# Design review: a nanobody against a bacterial RidA family protein

The surface this nanobody covers on its target, a bacterial RidA family protein, consists mostly of loops, with a short helical stretch alongside. It presents a mixture of aromatic, aliphatic and charged side chains. All structures and outcomes here are computed predictions, untested by experiment.

Target sequence: MSRSSKEVFYHGKDFTKDFGYAQAVTVGSTLYISGTVSLDDEGKLVAPGDIRGQTRRIYEDLQRILEVHGVTFSDVIKEAIFTTDIDRFKEEAMPVRAEFYQGHTLPASSAWLQVSRLAFPEFLVEIEAIAVLP

Starting nanobody: QVQLQESGGGSVQAGGSLRLSCVASGSTSGILRMDWYRQAPGKQRELVAGINYFGVTKYGDFVKGRFTISRDNAKNTVYLQMDSLKPEDTAVYYCAASDSLSLTVAPKYWGHGTQVTVSS

This is the structural model for those sequences.
């Protein structure tokens, strides 16, 4: 049996090539979305200090990725949320997440975690996701 | 804002070495990359080396392994070790900083520069 082919996608964030990772990877019918943080396509921090704004930027990026691959938030089967402040996330960022999932099924597999620190101190939220392709 | 202070410049014979330092101060929490540029009289300013917060580096083609950039996050300091210096390396060397992880986005902040002179 042949192996499923692997294809990588940068989705406008080509600067991540220098770090050795891609924004998304497909294997068979599965889309793996790398941990996404509040950076624009030039690698600049968006919404410093603002967990609501960072969450909005992350979900905007996730939406673009899903659209390029012909799927929606309803096709996300796994979501992992890492934040430096879970109480602020629940209060300020959850309404943003709810906005993007409006009219979509929520992922059945989910984890929400507080961590001491993300890769850069000003990152307040990082979200990775897995979606099923048609 | 961000202030950048270069040091370590001076005169050296061809084949010699110098180590430049640049200390960032002020509102440094948003700095994602630090670079060295140089400008010789009558020439355009050109990238020597850059290093982002995660240690990813880029070098100008003319460097050819002679220079090494490094960073000390605890001291908000970037270094340029320059070995096998040539007279054509004579220039003012500028420290620069960027709010982008990208190695190609233009710097936002600039130091005042330090002179490096290499005699034949």
């Amino acid at each position: 049996m042949s192996r499923s082919s692997k294809e990588v996608f940068y989705h406008g964030k080509d600067f991540t090539k220098d770090f050795g990772y891609a924004q998304a990877v497909t294997v068979g019918s599965t889309l793996y979305i790398s941990g996404t943080v509040s950076l624009d396509d030039e690698g600049k921090l968006v919404a410093p200090g603002d967990i609501r704004g960072q969450t909005r930027r992350i979900y905007e990026d996730l939406q673009r990725i899903l659209e390029v691959h012909g799927v929606t938030f309803s096709d996300v089967i796994k979501e992992a949320i890492f934040t430096t402040d879970i109480d602020r996330f629940k209060e300020e960022a959850m309404p943003v997440r709810a906005e993007f999932y409006q009219g979509h099924t929520l992922p059945a597999s989910s984890a929400w975690l507080q961590v001491s620190r993300l890769a850069f101190p000003e990152f307040l939220v990082e979200i990775e996701a897995i979606a099923v392709l048609p | 804002q961000v202030q950048l202070q270069e040091s370590g410049g001076g005169s050296v014979q061809a084949g010699g070495s110098l180590r430049l330092s640049c200390v960032a101060s002020g509102s440094t929490s948003g700095i994602l990359r630090m670079d060295w540029y140089r400008q010789a009289p009558g020439k355009q300013r050109e990238l020597v080396a850059g290093i982002n917060y995660f240690g990813v580096t880029k070098y100008g083609d003319f460097v050819k392994g002679r220079f090494t950039i490094s960073r000390d996050n605890a001291k908000n300091t970037v270094y340029l070790q320059m070995d096998s210096l040539k007279p054509e390396d004579t220039a003012v060397y500028y420290c620069a900083a960027s709010d982008s992880l990208s190695l190609t986005v233009a710097p936002k902040y600039w130091g005042h520069g330090t002179q490096v002179t290499v005699s034949s």

Numbering runs sequentially along each chain and follows no antibody scheme. Edits are always in the binder, and target residues are identified as such. Each mutant is compared with the parent, meaning the best design up to that point.

## The CDR3 loop and its neighbours

If D99R, S102G and L103I are made together, the binder is predicted to bind worse. These CDR3 edits reverse a charge, free the backbone and move a side-chain branch. Neither the starting design nor the mutant can be placed reliably on the target, so contacts cannot explain the loss.

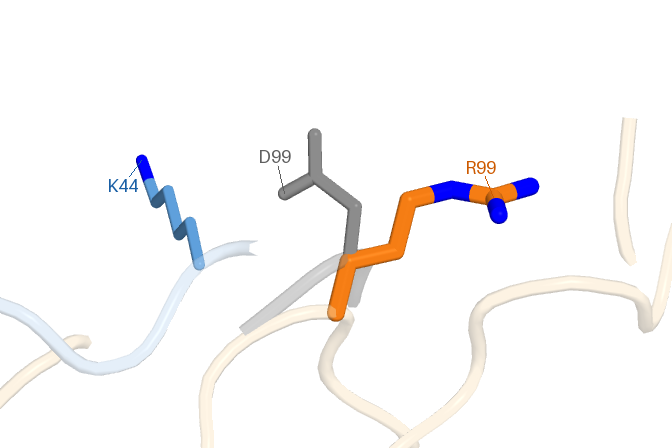
D99R beside target K44, with the old side chain gray, the new one orange and target residues blue, as in all the close-ups. These views use one predicted model apiece and draw its polar contacts as dashes; the description keeps to bonds found in a majority of the models.

Against the target, S100N, S102Q and V105L make for a worse predicted binder. Two small hydroxyl side chains in CDR3 become larger amides, and the valine gains a carbon. The binding mode stays uncertain.

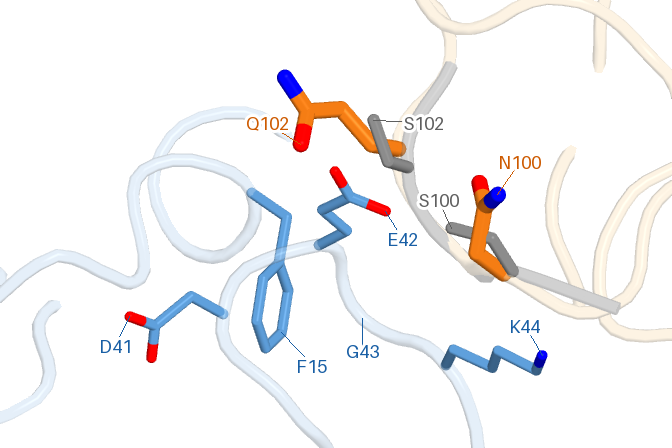
S100N and S102Q with target F15, D41, E42, G43 and K44.

For G30P, I31L and F54Y, the predicted outcome is a loss of affinity. Proline restricts the CDR1 backbone, and tyrosine adds a hydroxyl to a CDR2 ring. With simultaneous edits and no dependable complex, the cause remains open.

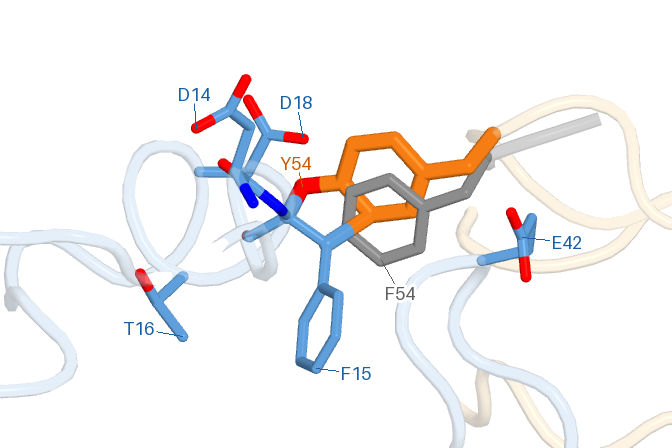
F54Y near target F15, D18 and E42, with the old binder laid onto the new pose.

The pair S100Y and V105E seems to hurt predicted binding. It gives CDR3 a large ring and a negative charge, and the nanobody still finds no well-defined position.

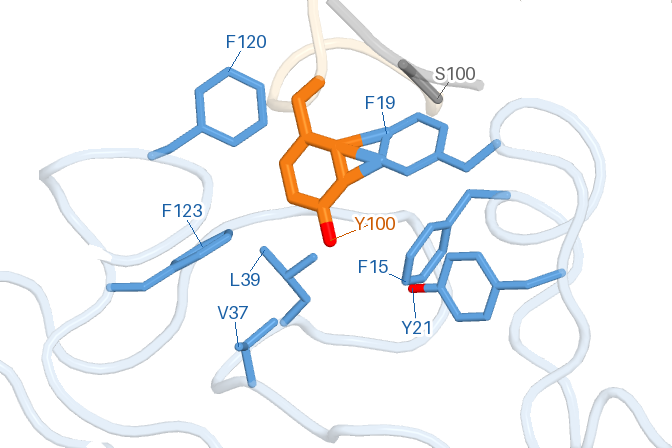
S100Y among target F19, L39, F120 and F123, with the old binder laid onto the new pose.

With S29G, L32I and S100T, modelled target engagement is reduced relative to the parent. The mutant loses a side chain at 29 and gains branching close to the backbone at 32 and 100. There are no trustworthy contacts to interpret.

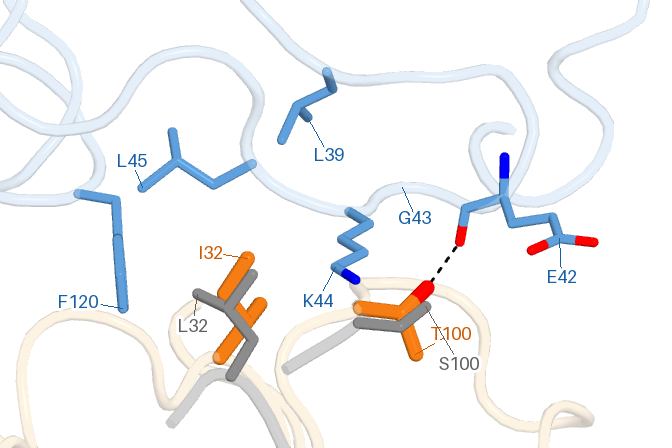
L32I and S100T with target L39, E42, K44 and F120.

The L32Y, Y53D and S100L mutant is expected to bind more weakly than the parent. CDR1 gains a ring, CDR2 trades one for an acid, and CDR3 becomes more hydrophobic. Its placement is again unresolved.

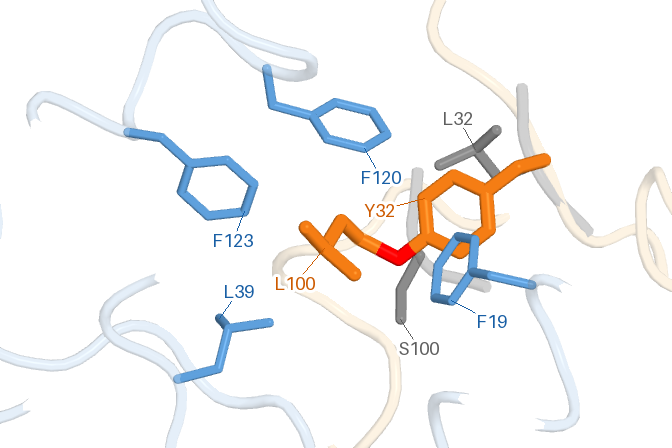
S100L and L32Y near target F19, L39, F120 and F123, with the old binder laid onto the new pose.

If L32R, R33G and D99E are made, predicted binding gets worse. In effect, the CDR1 arginine moves back one position while the CDR3 acid lengthens. The complex is too uncertain to show which change matters.

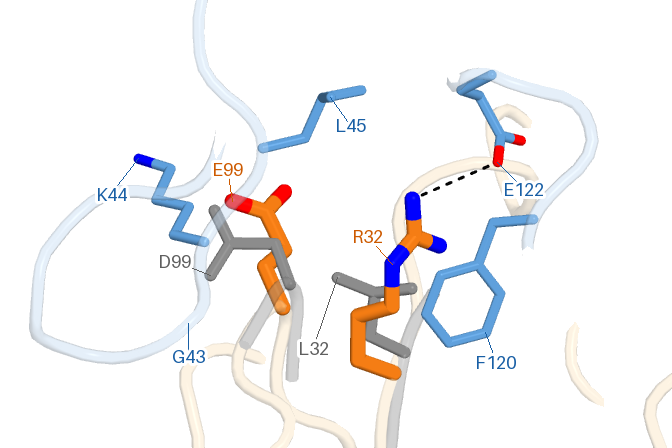
L32R and D99E with target K44, L45, F120 and E122.

## Positions 53 and 101 in CDR2 and CDR3

On its own, Y53L makes for a worse predicted binder. Leucine keeps hydrophobic bulk but lacks the ring and hydroxyl, which suggests that one of those is useful, although no reliable contacts confirm it. The starting design remains the parent.

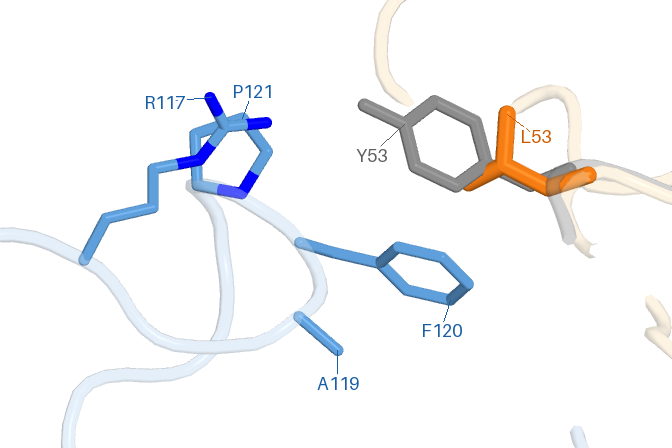
Y53L beside target R117, A119, F120 and P121.

For L101F, the predicted outcome is a gain of affinity. Where the L101 parent has no settled binding mode, this mutant has one. F101 rests against the target's F19, L39, F120 and F123, and its backbone forms a hydrogen bond with the backbone of target G43. A broad, flat ring probably fills this aromatic patch better than leucine does and helps hold CDR3 in place. L101F is carried forward.

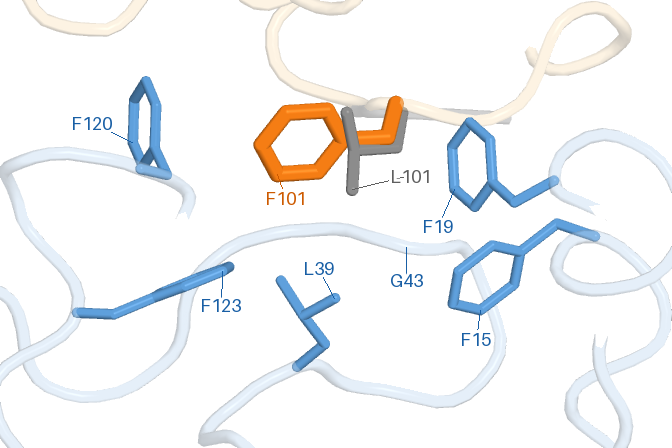
L101F among target F15, F19, L39, G43, F120 and F123.

## Around the aromatic patch

D99E alone seems to hurt predicted binding. In the parent, D99 lies against target K44 and forms a salt bridge with it. With E99, the binder can no longer be placed with confidence. Since the charge is unchanged, the extra methylene presumably fits poorly in this parent. D99 stays.

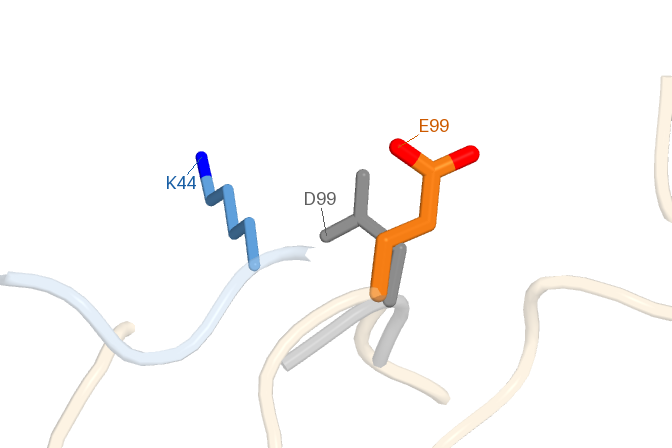
D99E next to target K44.

With L32W and L103Y, computed engagement falls below the parent's. Before the edits, L32 touches target F120 and L103 touches target D18; afterwards, the binding mode is uncertain. The larger rings may crowd the interface, but their effects cannot be separated, and both are dropped.

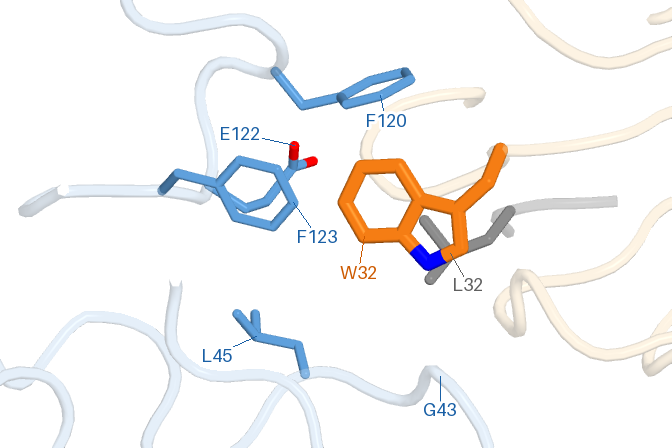
L32W with target G43, L45, F120, E122 and F123.

The S27R mutant and the parent are predicted to bind about equally well. Neither serine nor arginine keeps a lasting contact with the target from this CDR1 position, so the added charge apparently goes unused. The parent keeps S27.

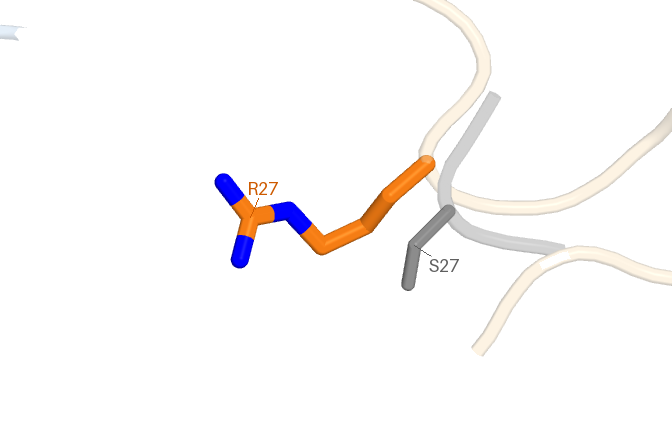
S27R, with no target residue near enough to be drawn.

If L32A and S102K are made, the binder is predicted to bind far better. S102 only grazes the target's F15 and E42, whereas K102 lies against both and forms a salt bridge with that glutamate. Lysine suits such a site, offering a hydrocarbon stem to the ring and a positive tip to the acid.

A32 keeps the contact that leucine makes with target F120. Elsewhere, binder S29 comes to rest on target E122, and binder L103 loses its contact with target D18, which suggests a small shift in seating. The salt bridge is a plausible source of the gain, but the smaller residue at 32 may also contribute. Both edits join L101F in the parent.

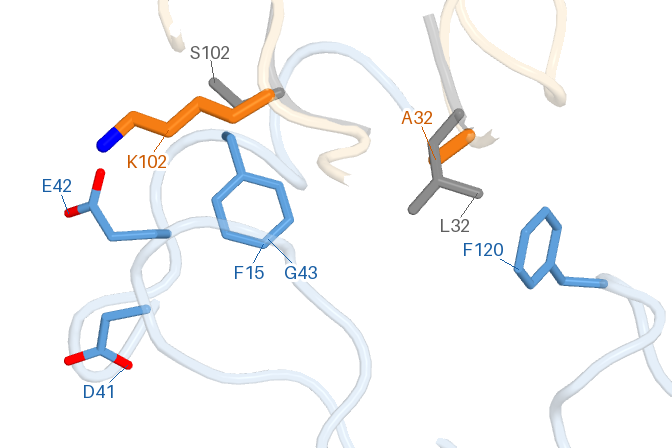
S102K and L32A with target F15, D41, E42, G43 and F120.

Against the target, S27K, T28E and D99E make for a better predicted binder. K27 forms a salt bridge with target E122, where serine has no stable partner. Position 28 makes no persistent contact before or after. E99 gives up the aspartate's salt bridge to target K44 and only brushes the target's G43, K44 and L45.

The new bridge may outweigh the lost one, but no edit is isolated here. In the earlier parent, D99E alone is unfavourable and arginine at 27 is neutral, so the gain probably depends on the surrounding sequence or on lysine in particular. All three edits are carried forward.

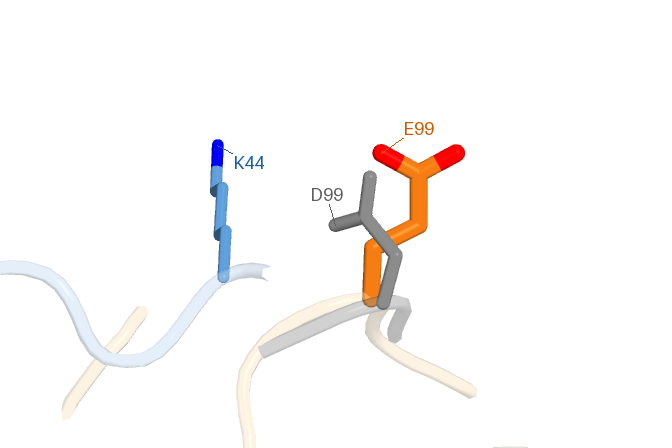
D99E alongside target K44.

For F54S, S100E and F101D, the predicted outcome is a large loss of affinity. In the parent, F54 contacts the target's F19, A119, F120 and F123, sharing much of the patch that F101 covers. S100 leans on target K44 and forms a hydrogen bond to the backbone of target E42.

The mutant has no dependable placement. The likely explanation is that it removes both rings from a hydrophobic surface and puts a carboxylate, which is costly to bury, in place of one. E100 may also be repelled by target E42. The blame cannot be divided, and none of these edits is kept.

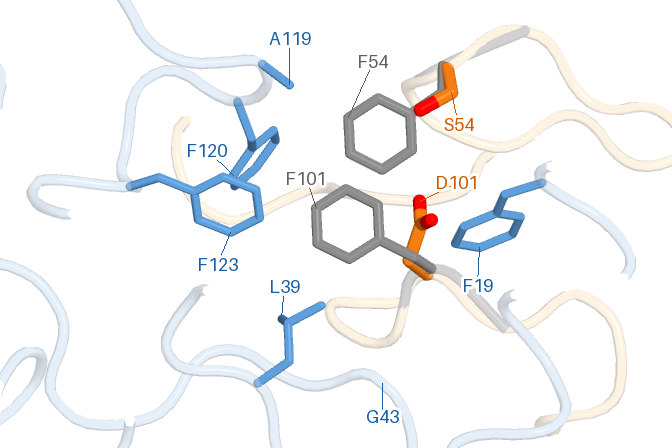
F101D and F54S with target F19, L39, A119, F120 and F123, the mutant laid onto the parent's pose.

## The interface as a whole

The best design carries S27K, T28E, L32A, D99E, L101F and S102K. It is predicted to bind far better than the starting nanobody, and its interface is modelled with moderate confidence.

Final nanobody: QVQLQESGGGSVQAGGSLRLSCVASGKESGIARMDWYRQAPGKQRELVAGINYFGVTKYGDFVKGRFTISRDNAKNTVYLQMDSLKPEDTAVYYCAASESFKLTVAPKYWGHGTQVTVSS

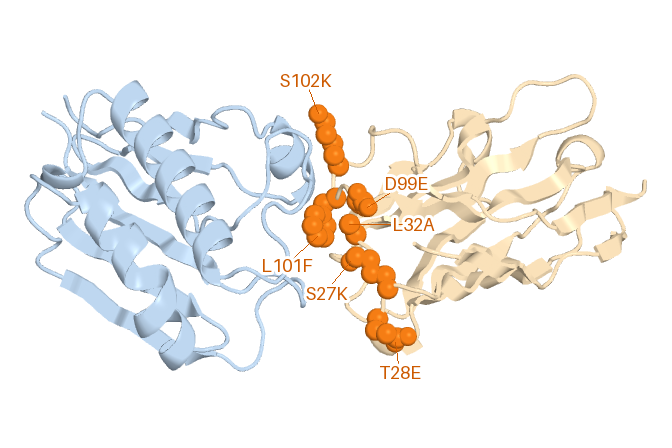
The whole final complex, with the target pale blue, the binder pale orange and the side chains that differ from the start as orange spheres.

The predictions favor aromatic side chains over the target's F19, L39, F120 and F123. Phenylalanine at binder position 101 has the clearest support, since that edit helps on its own. Binder F54 shares the patch, and V56 extends the contact over the target's D18 and F19. Tyrosine is preferred to leucine at 53, where it rests on the target's F120 and P121 and forms a hydrogen bond with target R117.

Around this core, the predictions favor polar partners for the target's acids: lysine at 102 for target E42, and lysine at 27 with a hydrogen-bonding serine at 29 for target E122. Both lysines arrive with other edits, so their individual value is inferred. Serine at 100 supplies a hydrogen bond to the target's backbone, and alanine appears sufficient at 32.

The changes to avoid are polar or acidic replacements for the rings at 54 and 101 and, more tentatively, bulky residues at 32 or substitutions at 100, all of which appear only in unfavourable combinations. Even a conservative edit such as D99E deserves a fresh comparison in each parent, because it lowers predicted affinity in one setting and accompanies a gain in another.